The target is ribonuclease 3 from Coxiellaceae: MNKFDELMQNLKHQFNDVGLLQMALSHRSVGVNNNERLEFLGDSILGFVITLELYKRYPKAQEGELSQMRASVVNGNVLAQLSVNLGIDANLLVGASEHKRRAQLSILSDALEAVVGAIYLDAGLEKCRCCLLSWYSERIDDLSTLIPKKDAKSRLQEWSQARKLSLPIYEILTSGEAHAKIFTATCCIKGLFHRTEGIGTTRRQAEQTAAMRFLELVEKNE

The starting binder is a 64-residue minibinder: HGNLTIPELEEIEDKLQEAYNLVFALYKEAPGKDKEKSEDAYDILDIIMEAYSKTYFEIERLKQ

Here is the predicted structure of the unmutated complex.
Amino acid sequence: MNKFDELMQNLKHQFNDVGLLQMALSHRSVGVNNNERLEFLGDSILGFVITLELYKRYPKAQEGELSQMRASVVNGNVLAQLSVNLGIDANLLVGASEHKRRAQLSILSDALEAVVGAIYLDAGLEKCRCCLLSWYSERIDDLSTLIPKKDAKSRLQEWSQARKLSLPIYEILTSGEAHAKIFTATCCIKGLFHRTEGIGTTRRQAEQTAAMRFLELVEKNE
Amino acid sequence: HGNLTIPELEEIEDKLQEAYNLVFALYKEAPGKDKEKSEDAYDILDIIMEAYSKTYFEIERLKQ
Repeated sequence: MNKFDELMQNLKHQFNDVGLLQMALSHRSVGVNNNERLEFLGDSILGFVITLELYKRYPKAQEGELSQMRASVVNGNVLAQLSVNLGIDANLLVGASEHKRRAQLSILSDALEAVVGAIYLDAGLEKCRCCLLSWYSERIDDLSTLIPKKDAKSRLQEWSQARKLSLPIYEILTSGEAHAKIFTATCCIKGLFHRTEGIGTTRRQAEQTAAMRFLELVEKNE
Repeated sequence: HGNLTIPELEEIEDKLQEAYNLVFALYKEAPGKDKEKSEDAYDILDIIMEAYSKTYFEIERLKQ
């Protein structure tokens, strides 16, 4: 019986090389044999698998909506919560000076990514996809109910109003031929440095795209 | 003559923001109550937003 048997059951993967799992669980505070390289690899695999699943599952979603969905499920808080739910937190290997930080969000999220990297090296990409889909099933299924059905302009107005900021400002430029005009909207809010751009076949579509991109900037990383 | 001053434009900007906030509050409450009221409010919001944005950019032009 391996000391990681319960964890491997929760992960839905029985490791062929348990040394990979042990390394993925080893915070850098334990020494040179730690999870940082596995985290680097796992970050890319996690992003790809989730992006591909969202692409397939929401074929009518625009790129901005897909980006927002992805941000809602691959952020550090979600990854840390998945770590706890899978039992990664209880199996973390940390140095004595880091024991008080075992539950720190960054350590938990990094370990989840490292476990994904370890599964990839142990069993390949398709196994990673199956495991990730199993871990995420409720979260991905709920994205259609979590993504606001309100248009992006209304959502940005709510965001700015909640923070007592000025209204969003849109500058429209038109180009192209009379029968195939292209609208380019620039979105900004007084007092903020962010400026985003959207393109559409109507003024409203261009503004909606610019607003969605603005939301992506201001809602990510707090 | 069509040269509003920066203080006059700033007052217009403030009033447009107040009007937008009023209509937006009605819009937020409409989805569960009255579909026609929600669509009317949304069209009005678009008009106010365009006027607000043009006012802002005229102020910025005059500051240059």

The binder lays two helices across the target. Its first helix meets the target's S154, Q157, E158 and L167, while its second reaches K153, R203, R204 and the strand from I169 to E171. All structures and outcomes here are model predictions, untested by experiment. Each design changes binder residues in the baseline, the best design so far.

## Design 1: Y20 and F24

Would Y20→E with F24→Q alter predicted binding? Yes, it weakens. In the baseline, Y20 rests against the target's Q157 and L167, and F24 against S154, Q157 and E158. The variant cannot be placed reliably, perhaps because polar chains cover this surface less well than rings.

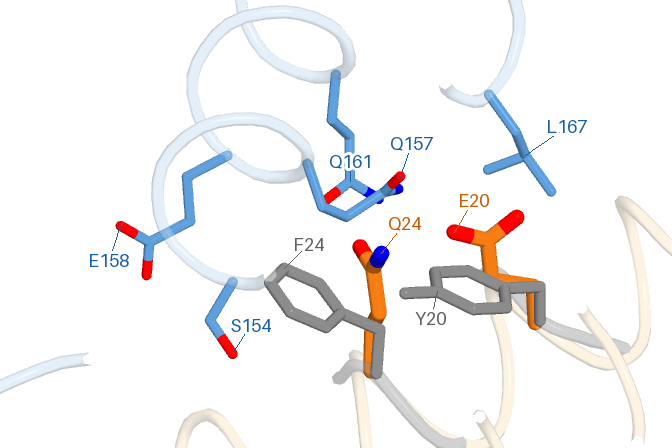
Y20→E and F24→Q overlaid on the baseline pose near target Q157 and L167, with old side chains gray, new ones orange and target residues blue. Each close-up shows one of several predicted models, with close polar atoms joined by dashes; the text goes by what most predictions agree on, which may be fewer bonds.

## Design 2: Q17 and F57

How is a variant with Q17→I and F57→Y expected to bind? More weakly than the baseline. Q17, in the first helix, lies against the target's L167, and F57, in the second, against I169 and E171. No dependable pose emerges to show whether isoleucine's branching or tyrosine's hydroxyl is responsible.

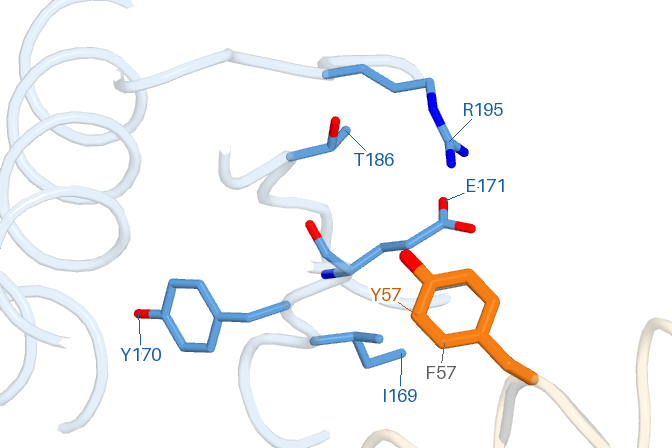
F57→Y overlaid on the baseline pose beside target I169, Y170 and E171.

## Design 3: E50 and S53

Do E50→D and S53→A improve predicted binding? No, they are roughly neutral, and the baseline stands. The shorter D50 keeps the salt bridge to the target's R203 but no longer nestles against it. A53 gives up serine's hydrogen bond to the target's Y170 backbone and only grazes the strand. Both positions seem to tolerate trimming.

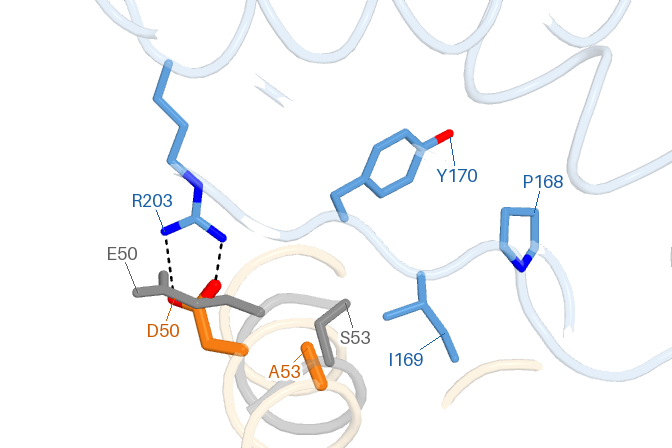
E50→D and S53→A with target R203, I169 and Y170.

## Design 4: D46 and M49

Is predicted binding gained or reduced with D46→N and M49→I? Reduced. D46 forms salt bridges with the target's K153 and R204, which neutral asparagine cannot make, while M49 covers L167, P168 and Y170. The lost charge is a plausible cause, but the pose is uncertain and isoleucine may contribute.

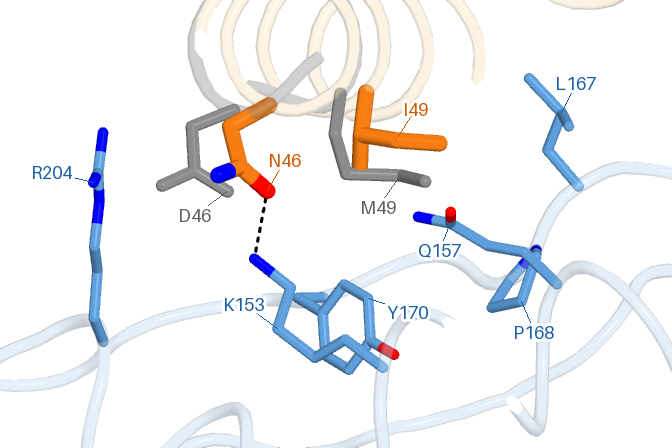
D46→N and M49→I among target K153, R204, L167 and Y170.

## Design 5: Y52 and S53

Would Y52→V with S53→Q make a difference to modelled binding? Yes, it becomes weaker. Y52 leans on the target's L167 and I169, and S53 sits close to the strand's backbone. Valine may fall short or glutamine may crowd the strand, though the variant yields no trustworthy pose.

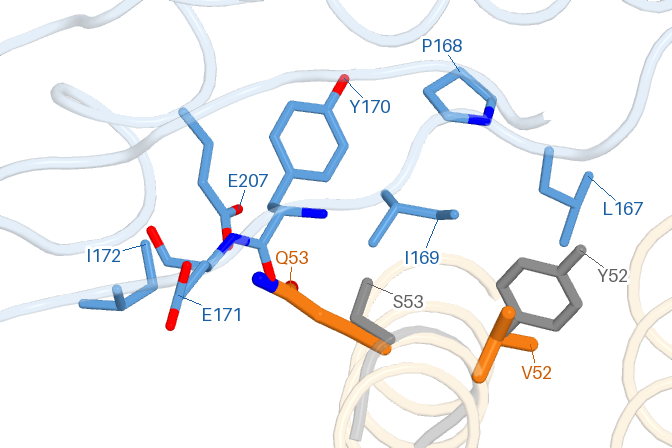
Y52→V and S53→Q overlaid on the baseline pose along target L167 to I172.

## Design 6: M49 and F57

How does predicted binding with M49→S and F57→L compare with the baseline? It is far tighter, and both changes carry forward. S49 merely brushes the target's Y170, where methionine covered L167 and P168 too. L57 keeps E171 but leaves I169. Elsewhere, F24 gains contact with the target's Q161, and S53 settles against Y170. Smaller side chains may let the helices seat better, although the contacts do not fully explain the gain.

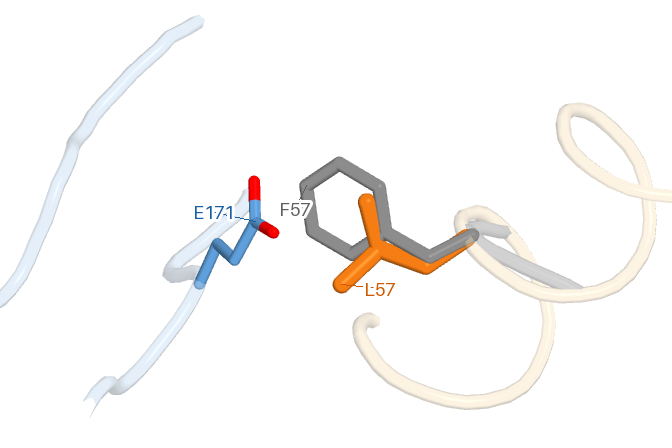
F57→L beside target E171, with the earlier binder overlaid on the new pose.

## Design 7: Y42 and E50

Do Y42→K and E50→Q improve modelled binding? No, they make it worse. Y42 lies against the target's D151 and R204 and hydrogen-bonds to D151 and Q208, whereas K42 only skims R204. Q50 still touches R203 but loses the salt bridge, and F24 slips off Q161. Both changes make the binder more positive beside target arginines, which is probably unfavorable.

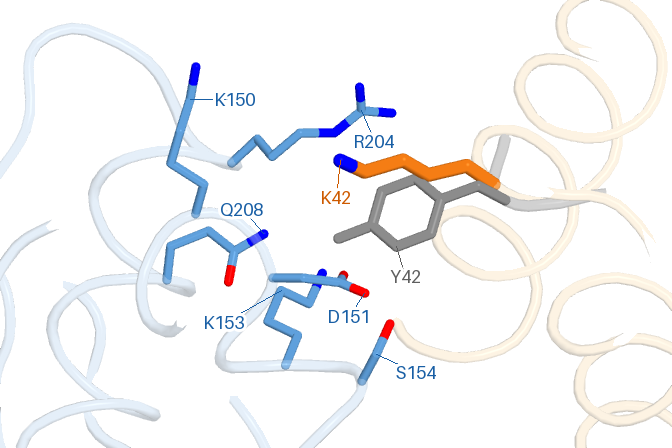
Y42→K near target D151, R204 and Q208.

## Design 8: P31 and L45

Is binding expected to be gained or reduced with P31→F and L45→A? Gained, by a large margin, making this the new baseline. P31, in the loop between the helices, has no lasting target contact, but F31 lies across the target's P148, K149 and K150. Proline rings and lysine stems offer good nonpolar surface for an aromatic ring.

Y27 now also touches and hydrogen-bonds to the target's S154, while Q17 trades its packing against L167 for a bond to that residue's backbone. Position 45, in the second helix, makes no steady contact either way, so F31 is the likelier contributor, though an indirect effect of alanine remains possible.

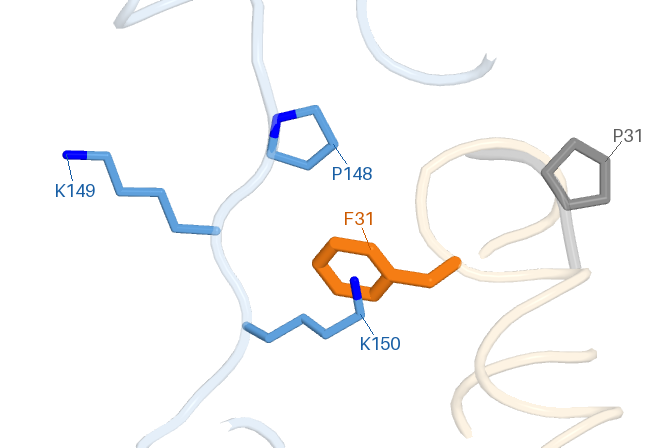
P31→F beside target P148, K149 and K150, with the earlier binder overlaid on the new pose.

## Design 9: F24 and S49

Would F24→M with S49→D shift predicted binding? Yes, it is far weaker. F24 spans the target helix from S154 to Q161, and S49 lightly touches L167, P168 and Y170. With no reliable pose, one can only suspect the lost ring, the charge beside a largely nonpolar patch, or both.

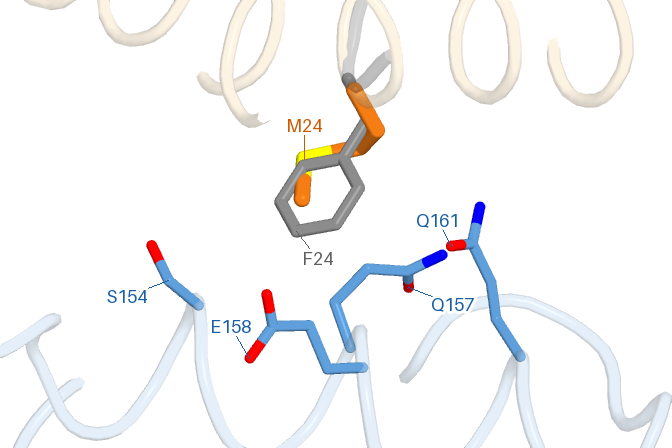
F24→M overlaid on the baseline pose near target S154, Q157, E158 and Q161.

## Design 10: Y20 and K33

How is a variant with Y20→S and K33→N predicted to bind? Far more weakly than the baseline. S20 hydrogen-bonds to the target's Q157 and still touches L167, but offers much less surface than tyrosine. In the loop, N33 loses lysine's faint contact with the target's Q68. Y27 leaves S154, and K28 loses a backbone hydrogen bond to Q68. The missing ring is the likelier cause, since K33 contributes little contact.

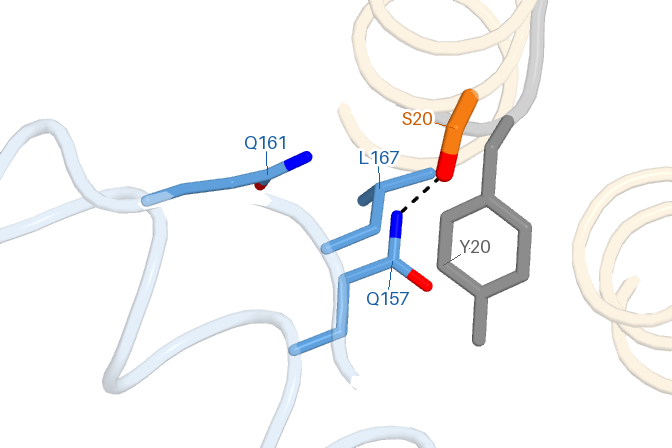
Y20→S with target Q157, Q161 and L167.

## Design 11: F31 and E50

Do F31→L and E50→D improve predicted binding? No, they make it far worse. L31 reaches the target's P148 and K150 but misses K149, while D50 again keeps only its salt bridge to R203. Y27 loses S154, and K28 loses its hydrogen bond to Q161. Because E50→D is tolerated in design 3, suspicion falls on leucine, though the baseline and accompanying change differ.

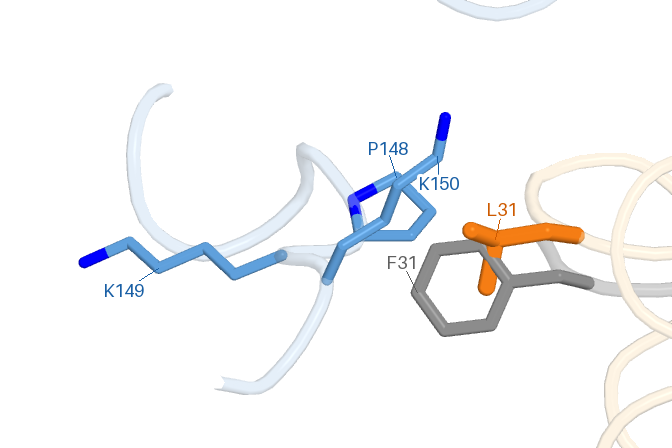
F31→L against target P148, K149 and K150.

## Design 12: N21 and S53

Is modelled binding gained or reduced with N21→Q and S53→E? Greatly reduced. N21, in the first helix, just grazes the target's Q161, while S53 touches I169 and bonds to the Y170 backbone. The variant's placement is uncertain. Taken with glutamine in design 5 and alanine in design 3, this suggests limited room at position 53.

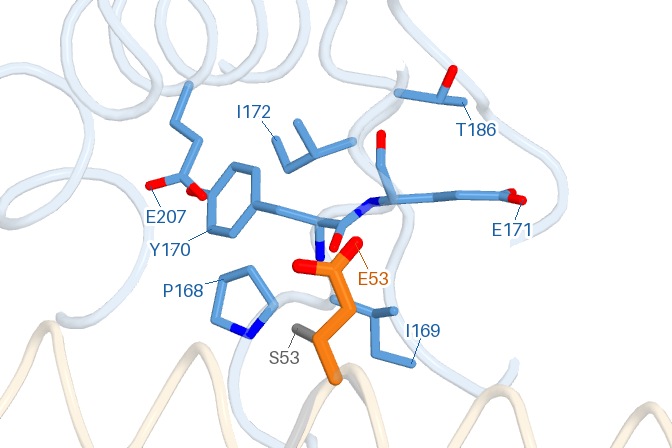
S53→E overlaid on the baseline pose near target I169, Y170 and E207.

## Design 13: Q17 and K28

Would Q17→M with K28→N change predicted binding? Yes, it strengthens, and this becomes the baseline. M17 replaces glutamine's hydrogen bond to the target's L167 backbone with packing against S166 and L167. N28 exchanges lysine's contacts with Q68, E158 and Q161 for a hydrogen bond to K150, and S53 regains close contact with Y170. Flexible methionine may fit where the branched isoleucine of design 2 does not, but either change could explain the gain.

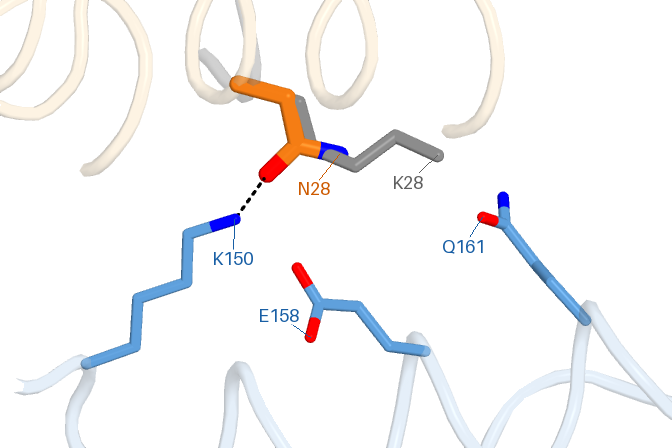
K28→N among target K150, E158 and Q161.

## Design 14: F24 and Y52

How is a variant with F24→Y and Y52→W expected to bind? More weakly than the baseline. Y24 adds hydrogen bonds to the target's Q157 and E158 but loses contact with S154 and Q161. W52 keeps L167 and I169 and adds S166. Meanwhile, E13 loses its salt bridge to K190, and N21 and Y27 lose hydrogen bonds to Q161 and S154. The bulkier rings may disturb the wider fit.

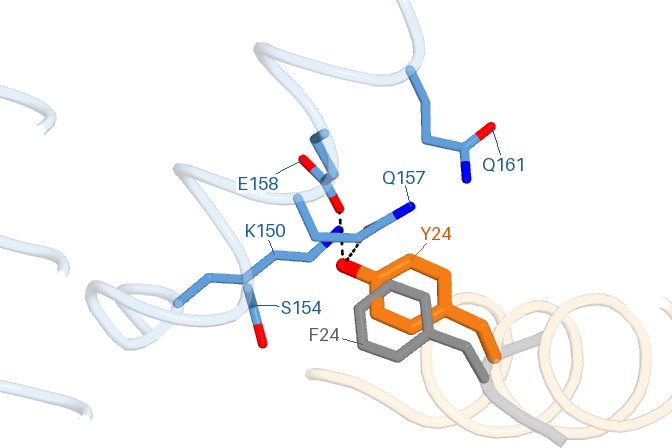
F24→Y with target S154, Q157, E158 and Q161.

## Design 15: F24 and Y42

Do F24→H and Y42→R improve modelled binding? No, they make it far worse. H24 hydrogen-bonds to the target's Q157 and E158 but no longer reaches Q161. R42 forms a salt bridge with D151 while giving up tyrosine's contacts with R204 and Q208. The pose shifts and Y27 leaves S154, so the new polar bonds apparently fail to compensate for the lost fit.

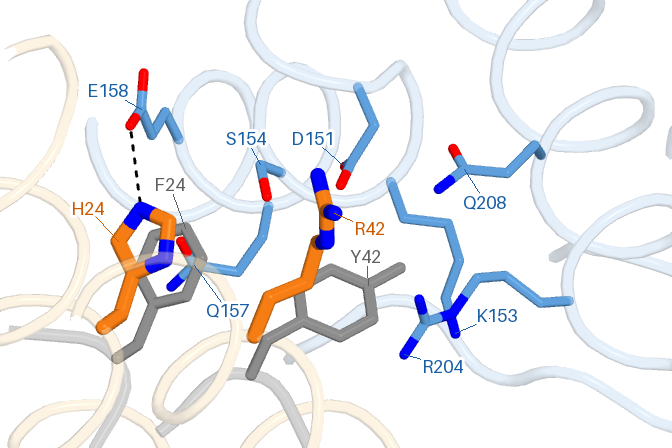
F24→H and Y42→R near target Q157, E158, D151 and R204.

## What the target wants

Design 13 is the best overall, with a confidently modelled interface and far stronger predicted binding than the start. It carries Q17→M, K28→N, P31→F, L45→A, M49→S and F57→L.

Its sequence is: HGNLTIPELEEIEDKLMEAYNLVFALYNEAFGKDKEKSEDAYDIADIISEAYSKTYLEIERLKQ

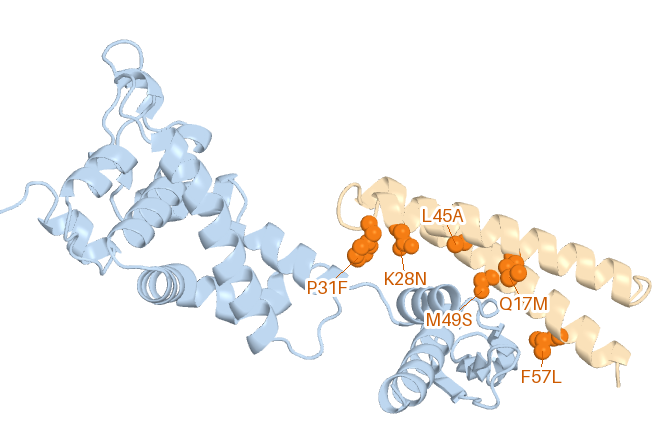
The final complex, with the target pale blue, the binder pale orange and side chains that differ from the start as orange spheres.

Since the changes come in pairs, individual preferences are inferences. The predictions favor aromatic binder residues along the interface: Y20 over the target's Q157 and L167, F24 across S154 to Q161, Y27 at S154, F31 on the P148 to K150 loop, Y42 by D151 and R204, and Y52 and Y56 around I169.

They also favor acids at binder positions 43, 46 and 50, facing the target's K153, R203 and R204, and E13 opposite K190. Small residues suit positions 49 and 53 beside the strand, with leucine at 57, methionine at 17 and asparagine at 28.

The models argue against long polar chains at 53, an acid at 49, positive charge at 42 and neutralizing the acids. Replacing the established rings also fares poorly, even when the substitute adds a hydrogen bond or salt bridge.